# Reshaping an antibody Fv against a DUF2442 protein

The Fv covers a mixed surface on a DUF2442 domain-containing protein from Chloroflexota: acidic strands carrying a tyrosine, a loop with a tryptophan, and a helix presenting histidine and methionine. All structures and outcomes here are predictions from a structural model, plausible but untested by experiment.

Target sequence: MSTSSDNGQVTPQATGVRIAGNLLRIGLNDGRELKVWIDQAPWLKWLSGATPDQQERWSIEPQGFAVYWEDLDDGVEISHLLEMASANNATIELSLPPPGGGAEYERHVSS

Starting design: VH: QVQLVQSGAEVRKPGASVKVSCKASGDFFSNTPISWVRQAPGQGLEWMGGIKLVINKANYAQAFQGRVTITANESTSTAYMELSSLRSEDTAIYYCARKGGFKSGFGYWGAGTLVTVSS VL: DIQMTQSPSTLSASIGDRVTITCRASEGVSNLLAWYQQKPGKAPKLLIYKASTLQSGAPSRFSGSGSGTDFTLTISSLQPDDFATYYCQQYNSLPFTFGGGTKLEIK

Computed backbone of the complex, before any changes:
């Protein structure tokens, strides 16, 4: 387990999460949003195959470097998702959220 | 269930290189790193480095920086550790290990690969 | 690098004894501390992770405690199968580092 920053770079922090169907949405503190199509990403089979209750028990790690699922003991690191998005991975989209959509996220904080 | 299968024992002369493989099997594929840990005869455990398979990014302990190269082939779920400029002090059992989850310790270990460096 | 100081280096005890092994980190590692058991010729076996969580399949006589820098592994009633070397390991920060080990010898 590591922080969200390497070599002094500042990685945007997760501030909100929503899972609806096969879409994981992560709001970032710089105003951008990561969308992850969890049914199209083989490395996320642990999440897409989990029960809805298991999927809903997420938390945001300190400094927002990752989203963690306690029941599954697995997670996604923001820096990894950003690297995949910049490599044009089709299962990950990085964008600005639509206007007026900010109330869709939930916030859970891990200790 | 996840199993880690390592390549067989190696004998090398000083100055040579060795490359050890570690294949992860089972249905479990995650973004937890595969690490390499060595143990010289009668000595403790030493983490050498690891690789995050999903993004193919390796990290190394400073003691091994410049001599060790850790790579992976994602399509075969295999990690490799290559140690160069071998010395007799590199004689050890080299383990690959993987965490059982994001906040777990190393729950999965290979059986180890003995590398013997002798003139 | 975070140094992990383990004590004692060797411990002799009788079957039935309560055994305590300590591990000190040079910097805080939160609760991201694991304990391993290793028998000769075998790979290490995870006993405890997150400082106090018992690994599935590990005997309940093993327990762990501590956070930050000071950690303890306890065997509540020593059994013959517990003859082994024990290692602590932090996984809070890279590089991951191990303690020097405690060889547990049964009298």
């Amino acid at each position: 387990m590591s922080t969200s920053s390497d070599n002094g770079q500042v990685t945007p922090q997760a501030t909100g999460v929503r899972i609806a169907g096969n879409l994981l949405r992560i709001g970032l503190n710089d105003g951008r949003e990561l969308k992850v199509w969890i049914d199209q990403a083989p490395w996320l089979k642990w999440l897409s195959g989990a029960t809805p209750d298991q999927q809903e028990r997420w938390s945001i790690e300190p400094q927002g470097f990752a989203v963690y699922w306690e029941d599954l003991d697995d997670g996604v690191e923001i820096s990894h998702l950003l690297e995949m998005a910049s490599a044009n991975n089709a299962t990950i989209e990085l964008s600005l959220p639509p206007p007026g959509g900010g109330a869709e996220y939930e916030r859970h904080v891990s200790s | 269930q996840v199993q880690l299968v390592q390549s067989g024992a190696e004998v090398r002369k000083p100055g040579a290189s060795v490359k050890v493989s570690c294949k992860a099997s089972g249905d479990f594929f995650s973004n937890t790193p595969i690490s390499w840990v060595r143990q010289a005869p009668g000595q403790g455990l030493e983490w050498m480095g690891g690789i995050k398979l999903v993004i193919n990014k390796a990290n190394y302990a400073q003691a091994f920086q410049g001599r060790v190269t850790i790579t992976a082939n994602e399509s075969t779920s295999t990690a490799y550790m290559e140690l160069s400029s071998l010395r007799s002090e590199d004689t050890a059992i080299y383990y690959c290990a993987r965490k059982g989850g994001f906040k777990s310790g190393f729950g999965y270990w290979g059986a180890g690969t003995l590398v013997t460096v002798s003139s | 690098d975070i140094q992990m100081t383990q004590s004692p280096s060797t411990l002799s005890a009788s079957i039935g004894d309560r055994v305590t092994i300590t591990c000190r980190a040079s910097e805080g590692v939160s609760n991201l501390l694991a304990w391993y058991q290793q028998k000769p010729g075998k790979a290490p076996k995870l006993l405890i992770y997150k400082a106090s969580t018992l690994q599935s399949g590990a005997p309940s006589r093993f327990s762990g405690s501590g956070s930050g820098t000071d950690f303890t592994l306890t065997i509540s009633s020593l059994q013959p199968d517990d003859f082994a070397t024990y290692y602590c390991q932090q996984y809070n920060s890279l590089p991951f580092t191990f303690g020097g080990g405690t060889k547990l010898e049964i009298k």

Numbering is sequential along each chain; binder residues carry VH or VL, and unprefixed residues belong to the target. At the start, CDR-H1 lies against W43, CDR-H2 reaches H80 and M84, and CDR-H3 runs alongside D73.

## Step 1: VH N31->Y and VL F96->N

VH N31, which rests on W43 and hydrogen-bonds to the G75 backbone, becomes tyrosine. VL F96, with no stable contact, becomes asparagine. If these changes go ahead, the starting design is predicted to remain the better binder, so it stays as the working design.

The tyrosine keeps W43 but loses the G75 bond, while VH F29 leaves W43 and VH S104 releases D73. A small amide probably fits against this backbone better than a ring, though the VL change may contribute.

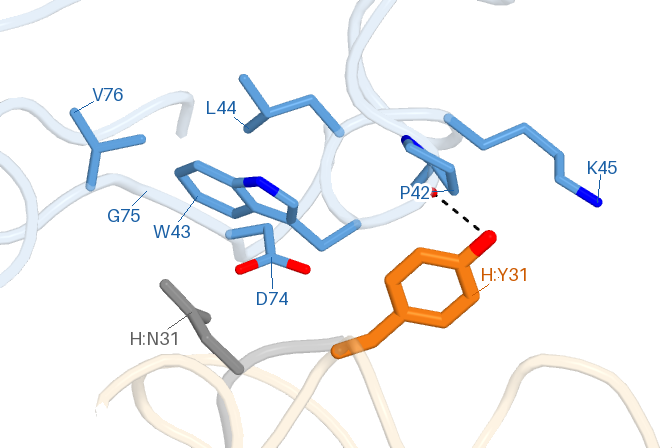
VH N31->Y near W43 and G75, with the old side chain gray, the new one orange and target residues blue. Dashes in these pictures mark polar contacts in a single prediction; only those that persist from model to model count as bonds in the text.

## Step 2: VH F29->W, G101->V and S104->I

All three positions gain bulk. VH F29 lies on W43, VH G101 grazes D73, and VH S104 hydrogen-bonds to D73. With the working design as baseline, predicted affinity falls sharply, and the changes are dropped.

The variant cannot be placed reliably, so there are no new contacts to read. Branched hydrocarbons may crowd D73 without satisfying its carboxylate.

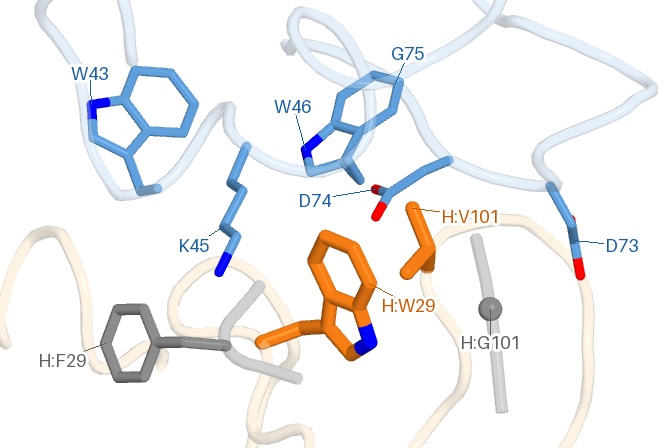
VH F29->W and G101->V, laid onto the earlier pose near W43 and D73.

## Step 3: VH F29->Y and K52->Y

Tyrosines replace VH F29, which touches W43, and VH K52, which lies against H80 and hydrogen-bonds to it. Given both changes, the variant is expected to surpass the working design in binding, and takes its place.

VH Y29 spreads across P42, W43 and K45, while VH Y52 stays against H80 without the hydrogen bond. Broader coverage of the loop or ring packing on histidine could explain the gain; this step cannot separate them.

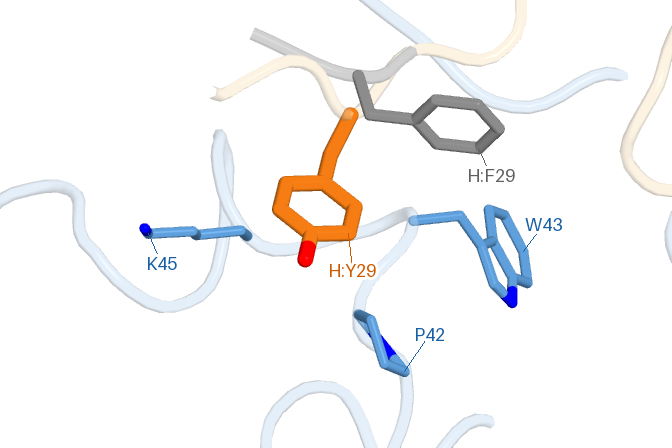
VH F29->Y beside P42, W43 and K45.

## Step 4: VH P33->A and V54->Y

VH P33, with no stable contact, becomes alanine, and VH V54, which touches W43 and M84, becomes tyrosine. Relative to the working design, this makes a better predicted binder, and both changes carry forward.

VH Y54 keeps the valine's partners and adds packing and a hydrogen bond with H80. Elsewhere, VH N31 reaches W46 and the VH F102 backbone gains a bond to D73. Tyrosine seems to suit a hydrophobic patch with a polar edge, although removing the proline may also help CDR-H1 settle.

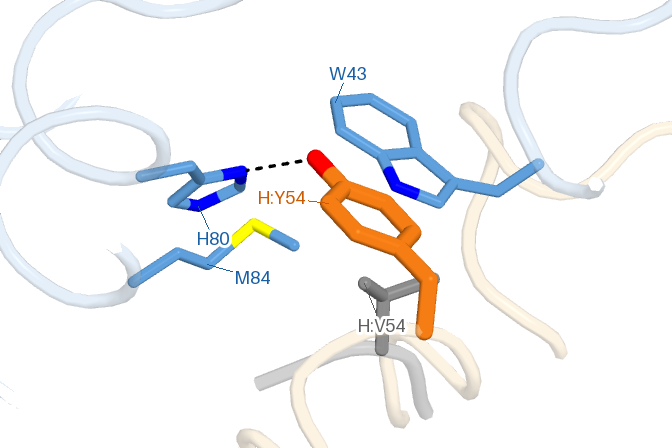
VH V54->Y among W43, H80 and M84.

## Step 5: VH Y52->K and K57->V

VH Y52, against H80, reverts to lysine. VH K57, now touching H80 and forming a salt bridge with E83, becomes valine. For binding, the pair is predicted to be harmful, and neither is kept.

VH K52 retains H80 and pairs with E77, but VH V57 only brushes H80 and E83, and VH Y54 loses its hold on H80. The new salt bridge apparently does not repay the looser grip on the helix.

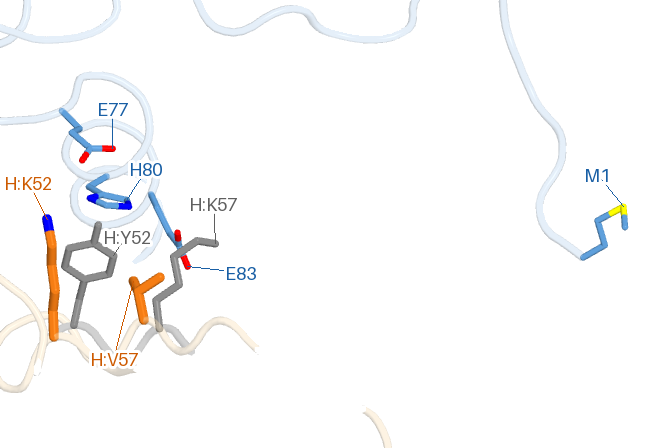
VH Y52->K and K57->V near E77, H80 and E83.

## Step 6: VH Y54->V and VL F96->W

VH Y54, spanning W43, H80 and M84, reverts to valine, and VL F96, now grazing M1, becomes tryptophan. If both are made, the working design is expected to bind better than the variant, so it stands.

The valine keeps W43 and M84 but misses H80, and the tryptophan finds no lasting partner. VH N31 also leaves W46, and VH F102 and VH S104 lose bonds to D73. This undoes the contacts gained in step 4 despite the retained alanine, suggesting that the tyrosine supports them.

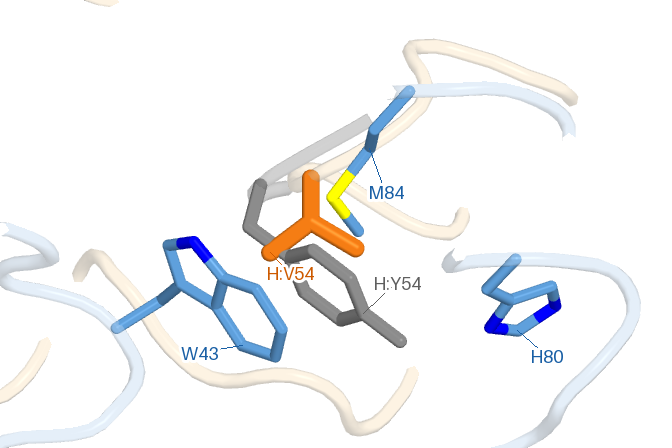
VH Y54->V beside W43, H80 and M84.

## Step 7: VH F28->L, VH T32->Q and VL F96->W

Leucine and glutamine replace VH F28 and VH T32, neither in stable contact, and tryptophan replaces VL F96, which grazes M1. Against the working design, these changes raise predicted affinity, and all three are adopted.

VH Q32 hydrogen-bonds to D74, while the other two make no lasting contact. VH F102 picks up F65, and VH Y54 stops packing against H80 but keeps its hydrogen bond. Glutamine's longer reach is the simplest explanation, though its companions could act indirectly.

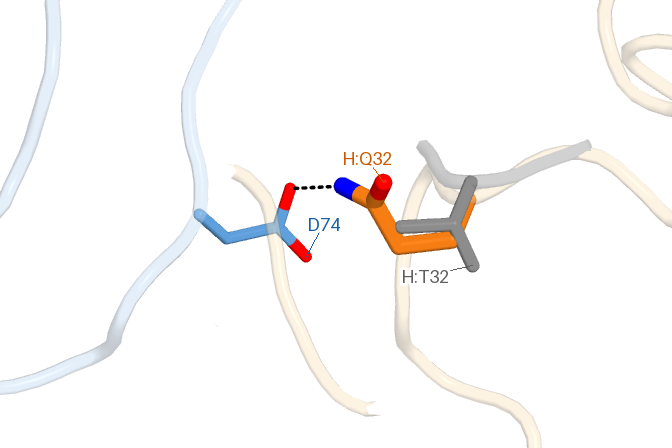
VH T32->Q next to D74.

## Step 8: VH I55->S, K103->Y and S104->H

Serine replaces VH I55, which covers H80 and M84. Tyrosine replaces VH K103, which pairs with E61, lies along Y68 and bonds to D73 through its backbone. Histidine replaces VH S104, another D73 partner. Given these changes, the variant is expected to fall far short of the working design in binding, and is discarded.

VH S55 retains only M84. VH Y103 keeps Y68, but trades the salt bridge for a hydrogen bond and loses D73, to which VH H104 still bonds. CDR-H1 also leaves W46. Lost charge pairing and reduced helix coverage probably compound each other.

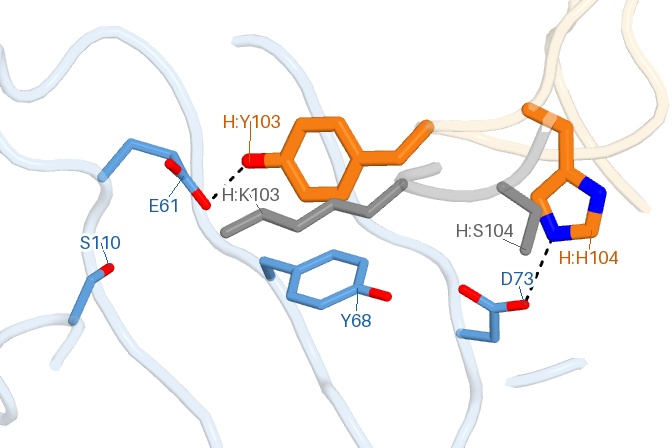
VH K103->Y and S104->H near E61, Y68 and D73.

## Step 9: VH Y29->F, N31->I and K103->R

VH Y29, now on K45 and W46, loses its hydroxyl. Isoleucine replaces VH N31, which touches W43 and hydrogen-bonds with W46, D74 and G75. Arginine replaces VH K103 at E61, Y68 and D73. Relative to the working design, the result is a much poorer predicted binder and is set aside.

VH R103 reproduces the lysine's contacts, whereas VH I31 keeps only W43 and VH F29 only K45. Suspicion therefore falls on CDR-H1, particularly the loss of the asparagine's hydrogen bonds.

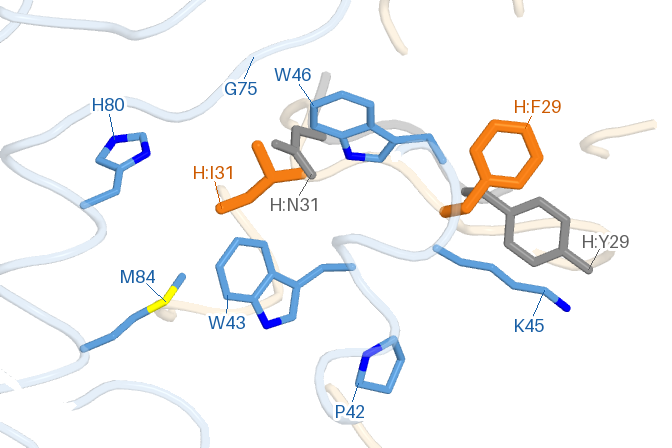
VH N31->I and Y29->F near W43, K45, W46 and G75.

## Step 10: VH Q32->S and F102->E

VH Q32, bonded to D74, shortens to serine. Glutamate replaces VH F102, which nestles among E61, F65, A66, Y68, D74 and G75 with its backbone bonded to D73. For binding, the computed effect is severely harmful, and the working design stands.

The serine no longer reaches D74. VH E102 keeps Y68 and a backbone bond to D73, but loses most of the packing and puts negative charge near D74 and E77. Repulsion likely adds to the cost of removing the ring.

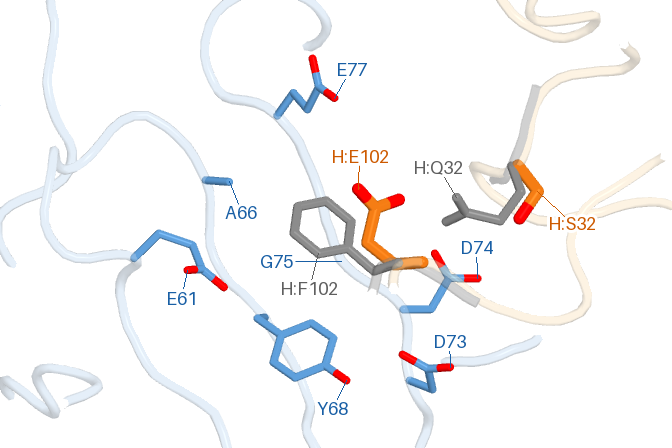
VH F102->E and Q32->S near Y68, D74 and E77.

## Step 11: VH G100->Q and VL V29->I

Glutamine replaces VH G100 and isoleucine replaces VL V29, neither of which engages the target steadily. If these changes go ahead, the variant is predicted to roughly match the working design as a binder, and they are not carried forward.

Neither new residue gains a stable contact, and VH Y29 slips off W46. Both positions seem to tolerate these substitutions because they lie outside the contact surface.

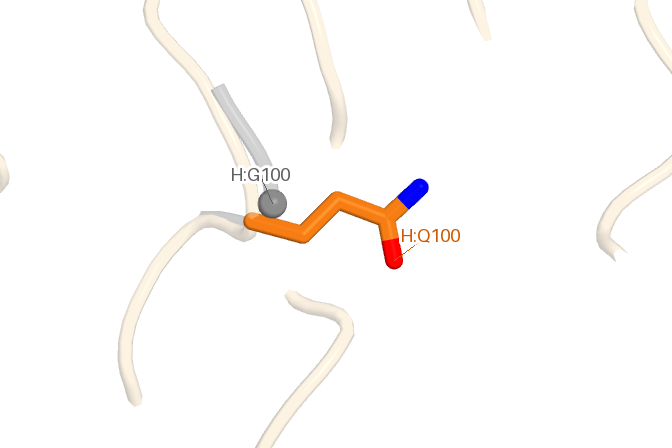
VH G100->Q, with no target residue near enough to draw.

## Step 12: VH N31->L and Y54->I

Leucine replaces VH N31 among W43, W46, D74 and G75. Isoleucine replaces VH Y54, which touches W43 and M84 and bonds to H80. With the working design as baseline, modelled affinity drops, and both changes are rejected.

Each new residue touches only W43. Hydrocarbon side chains can lie against the tryptophan, but presumably cannot make up for the surrounding hydrogen bonds.

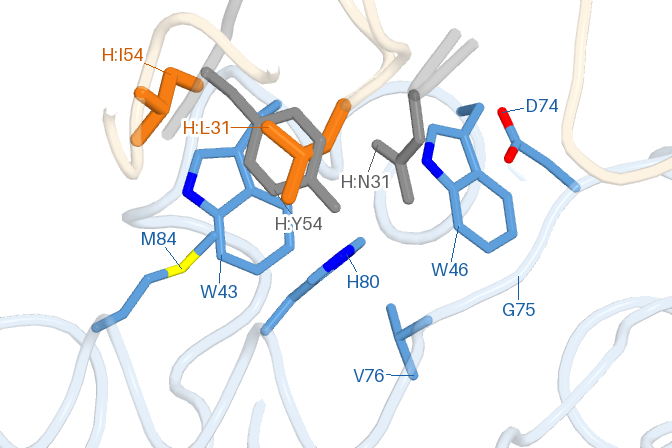
VH N31->L and Y54->I around W43, W46, G75 and H80.

## Step 13: VH G101->E and F102->Q

VH G101, grazing D73, becomes glutamate, and VH F102, seated against Y68 and its neighbours, becomes glutamine. Given this pair, the variant is expected to bind far less well than the working design, which is retained.

No reliable arrangement of the complex emerges, so the cause is conjecture. Adding an acid beside D73 while removing the aromatic ring plausibly unseats CDR-H3.

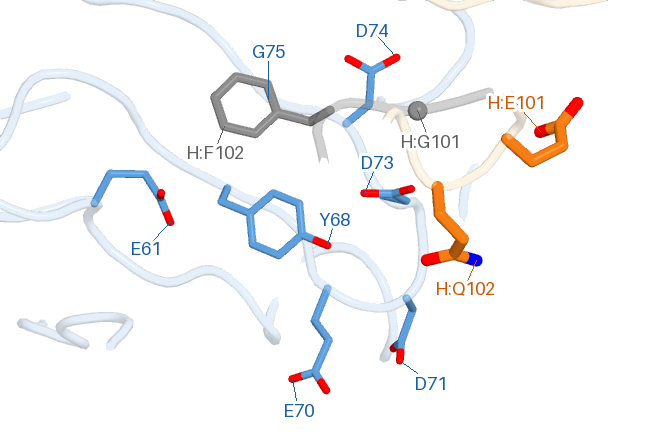
VH F102->Q and G101->E, laid onto the earlier pose near Y68, D73 and D74.

## Step 14: VH I55->R and G101->H

Arginine replaces VH I55 on H80 and M84, and histidine replaces VH G101 beside D73. Relative to the working design, this gives a poorer predicted binder, and neither change stays.

The Fv shifts on the target. VH R55 pairs with D6, VH H101 bonds to D73 and touches D74, and VH Y29 moves from K45 and W46 to M84. The larger side chains may not fit the earlier pose, and their new contacts apparently do not compensate.

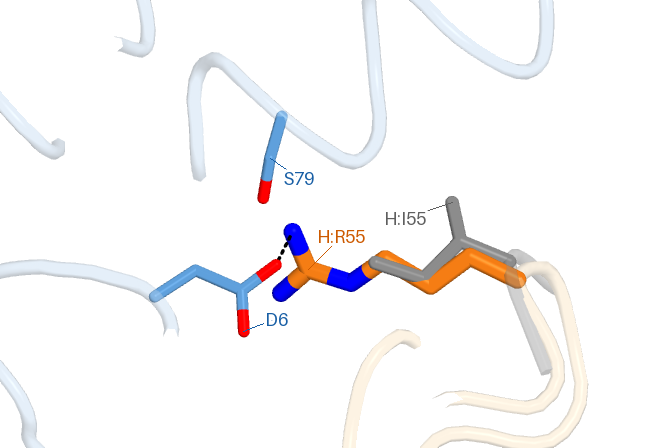
VH I55->R near D6 and S79, with the old binder laid onto the new pose.

## Step 15: VH Y54->T and S104->R

Threonine replaces VH Y54 at W43, M84 and H80, and arginine replaces VH S104, hydrogen-bonded to D73. For binding, the combination is predicted to be detrimental, so it is dropped.

VH T54 keeps W43 and M84 but loses H80. VH R104 forms a salt bridge with D73, as does VH D27 with K45, while VH Y29 moves toward P42 and W43 and VH S30 releases D74. The added charge pairs seem insufficient to offset the lost contacts.

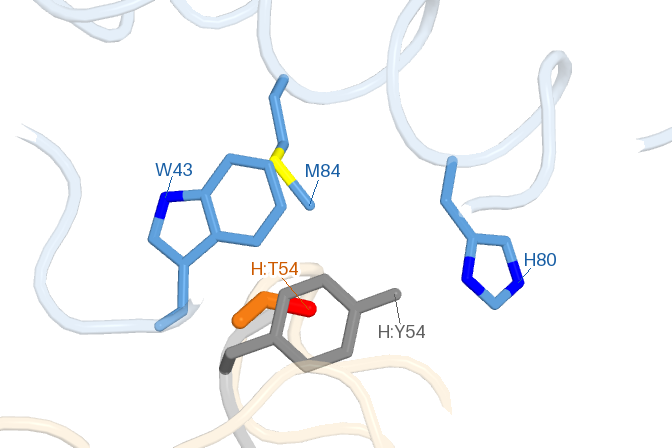
VH Y54->T beside W43, H80 and M84.

## Step 16: VH Q32->R and Y54->R

Arginines replace VH Q32, bonded to D74, and VH Y54, in contact with W43, M84 and H80. If both go in, the working design is expected to remain the better binder, and it is kept.

VH R32 forms a salt bridge with D74, but VH S30 loses its bond there and CDR-H1 loosens from W46. VH R54 covers W43 and M84 without bonding to H80. The new salt bridge probably fails to repay these losses.

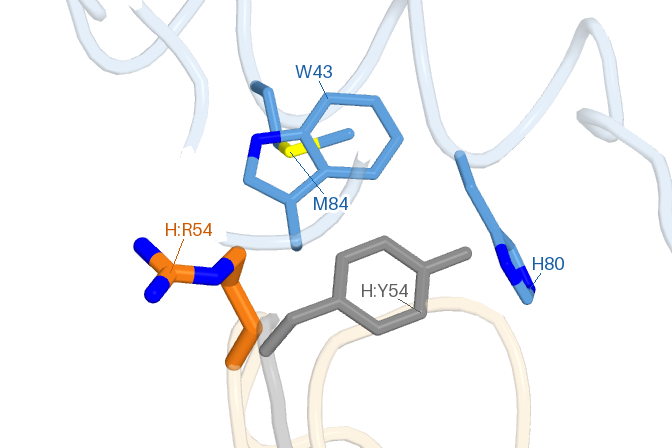
VH Y54->R among W43, H80 and M84.

## The resulting design and what the target wants

The best design is the one from step 7, predicted to bind far better than the start. It carries VH F28->L, F29->Y, T32->Q, P33->A, K52->Y and V54->Y, together with VL F96->W.

Final design: VH: QVQLVQSGAEVRKPGASVKVSCKASGDLYSNQAISWVRQAPGQGLEWMGGIYLYINKANYAQAFQGRVTITANESTSTAYMELSSLRSEDTAIYYCARKGGFKSGFGYWGAGTLVTVSS VL: DIQMTQSPSTLSASIGDRVTITCRASEGVSNLLAWYQQKPGKAPKLLIYKASTLQSGAPSRFSGSGSGTDFTLTISSLQPDDFATYYCQQYNSLPWTFGGGTKLEIK

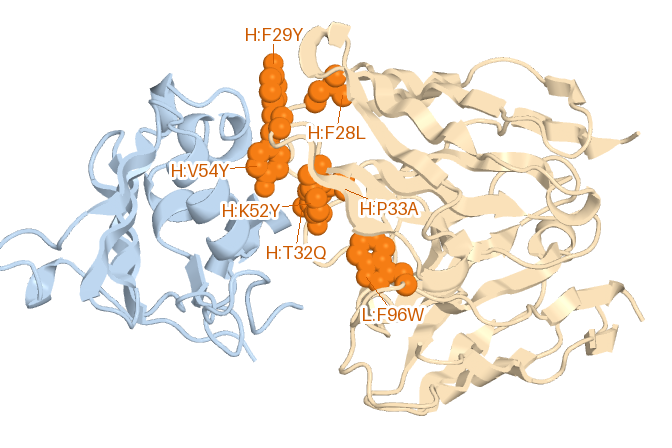
The final complex, with the target pale blue, the binder pale orange and side chains that differ from the start as orange spheres.

VH carries the modelled interface, and because the changes come in groups, individual preferences remain inferences. On the acidic strands, the predictions favor an aromatic ring at VH 102, a positive side chain at VH 103 for E61, and small neighbours: glycine at VH 101 and serine at VH 104.

In CDR-H1, they favor tyrosine at VH 29 near K45, a compact asparagine at VH 31 bonding to W46 and G75, and neutral donors at VH 30 and VH 32 for D74. Along the helix, they favor tyrosines at VH 52 and VH 54 around H80, hydrophobic isoleucine at VH 55, and lysine at VH 57 for E83.

The predictions argue against acids at VH 101 or VH 102, hydrophobic replacements for VH N31, and side chains at VH 54 that give up the H80 bond. Even on this acidic surface, they favor preserving fitted packing and hydrogen bonds over trading them for new salt bridges.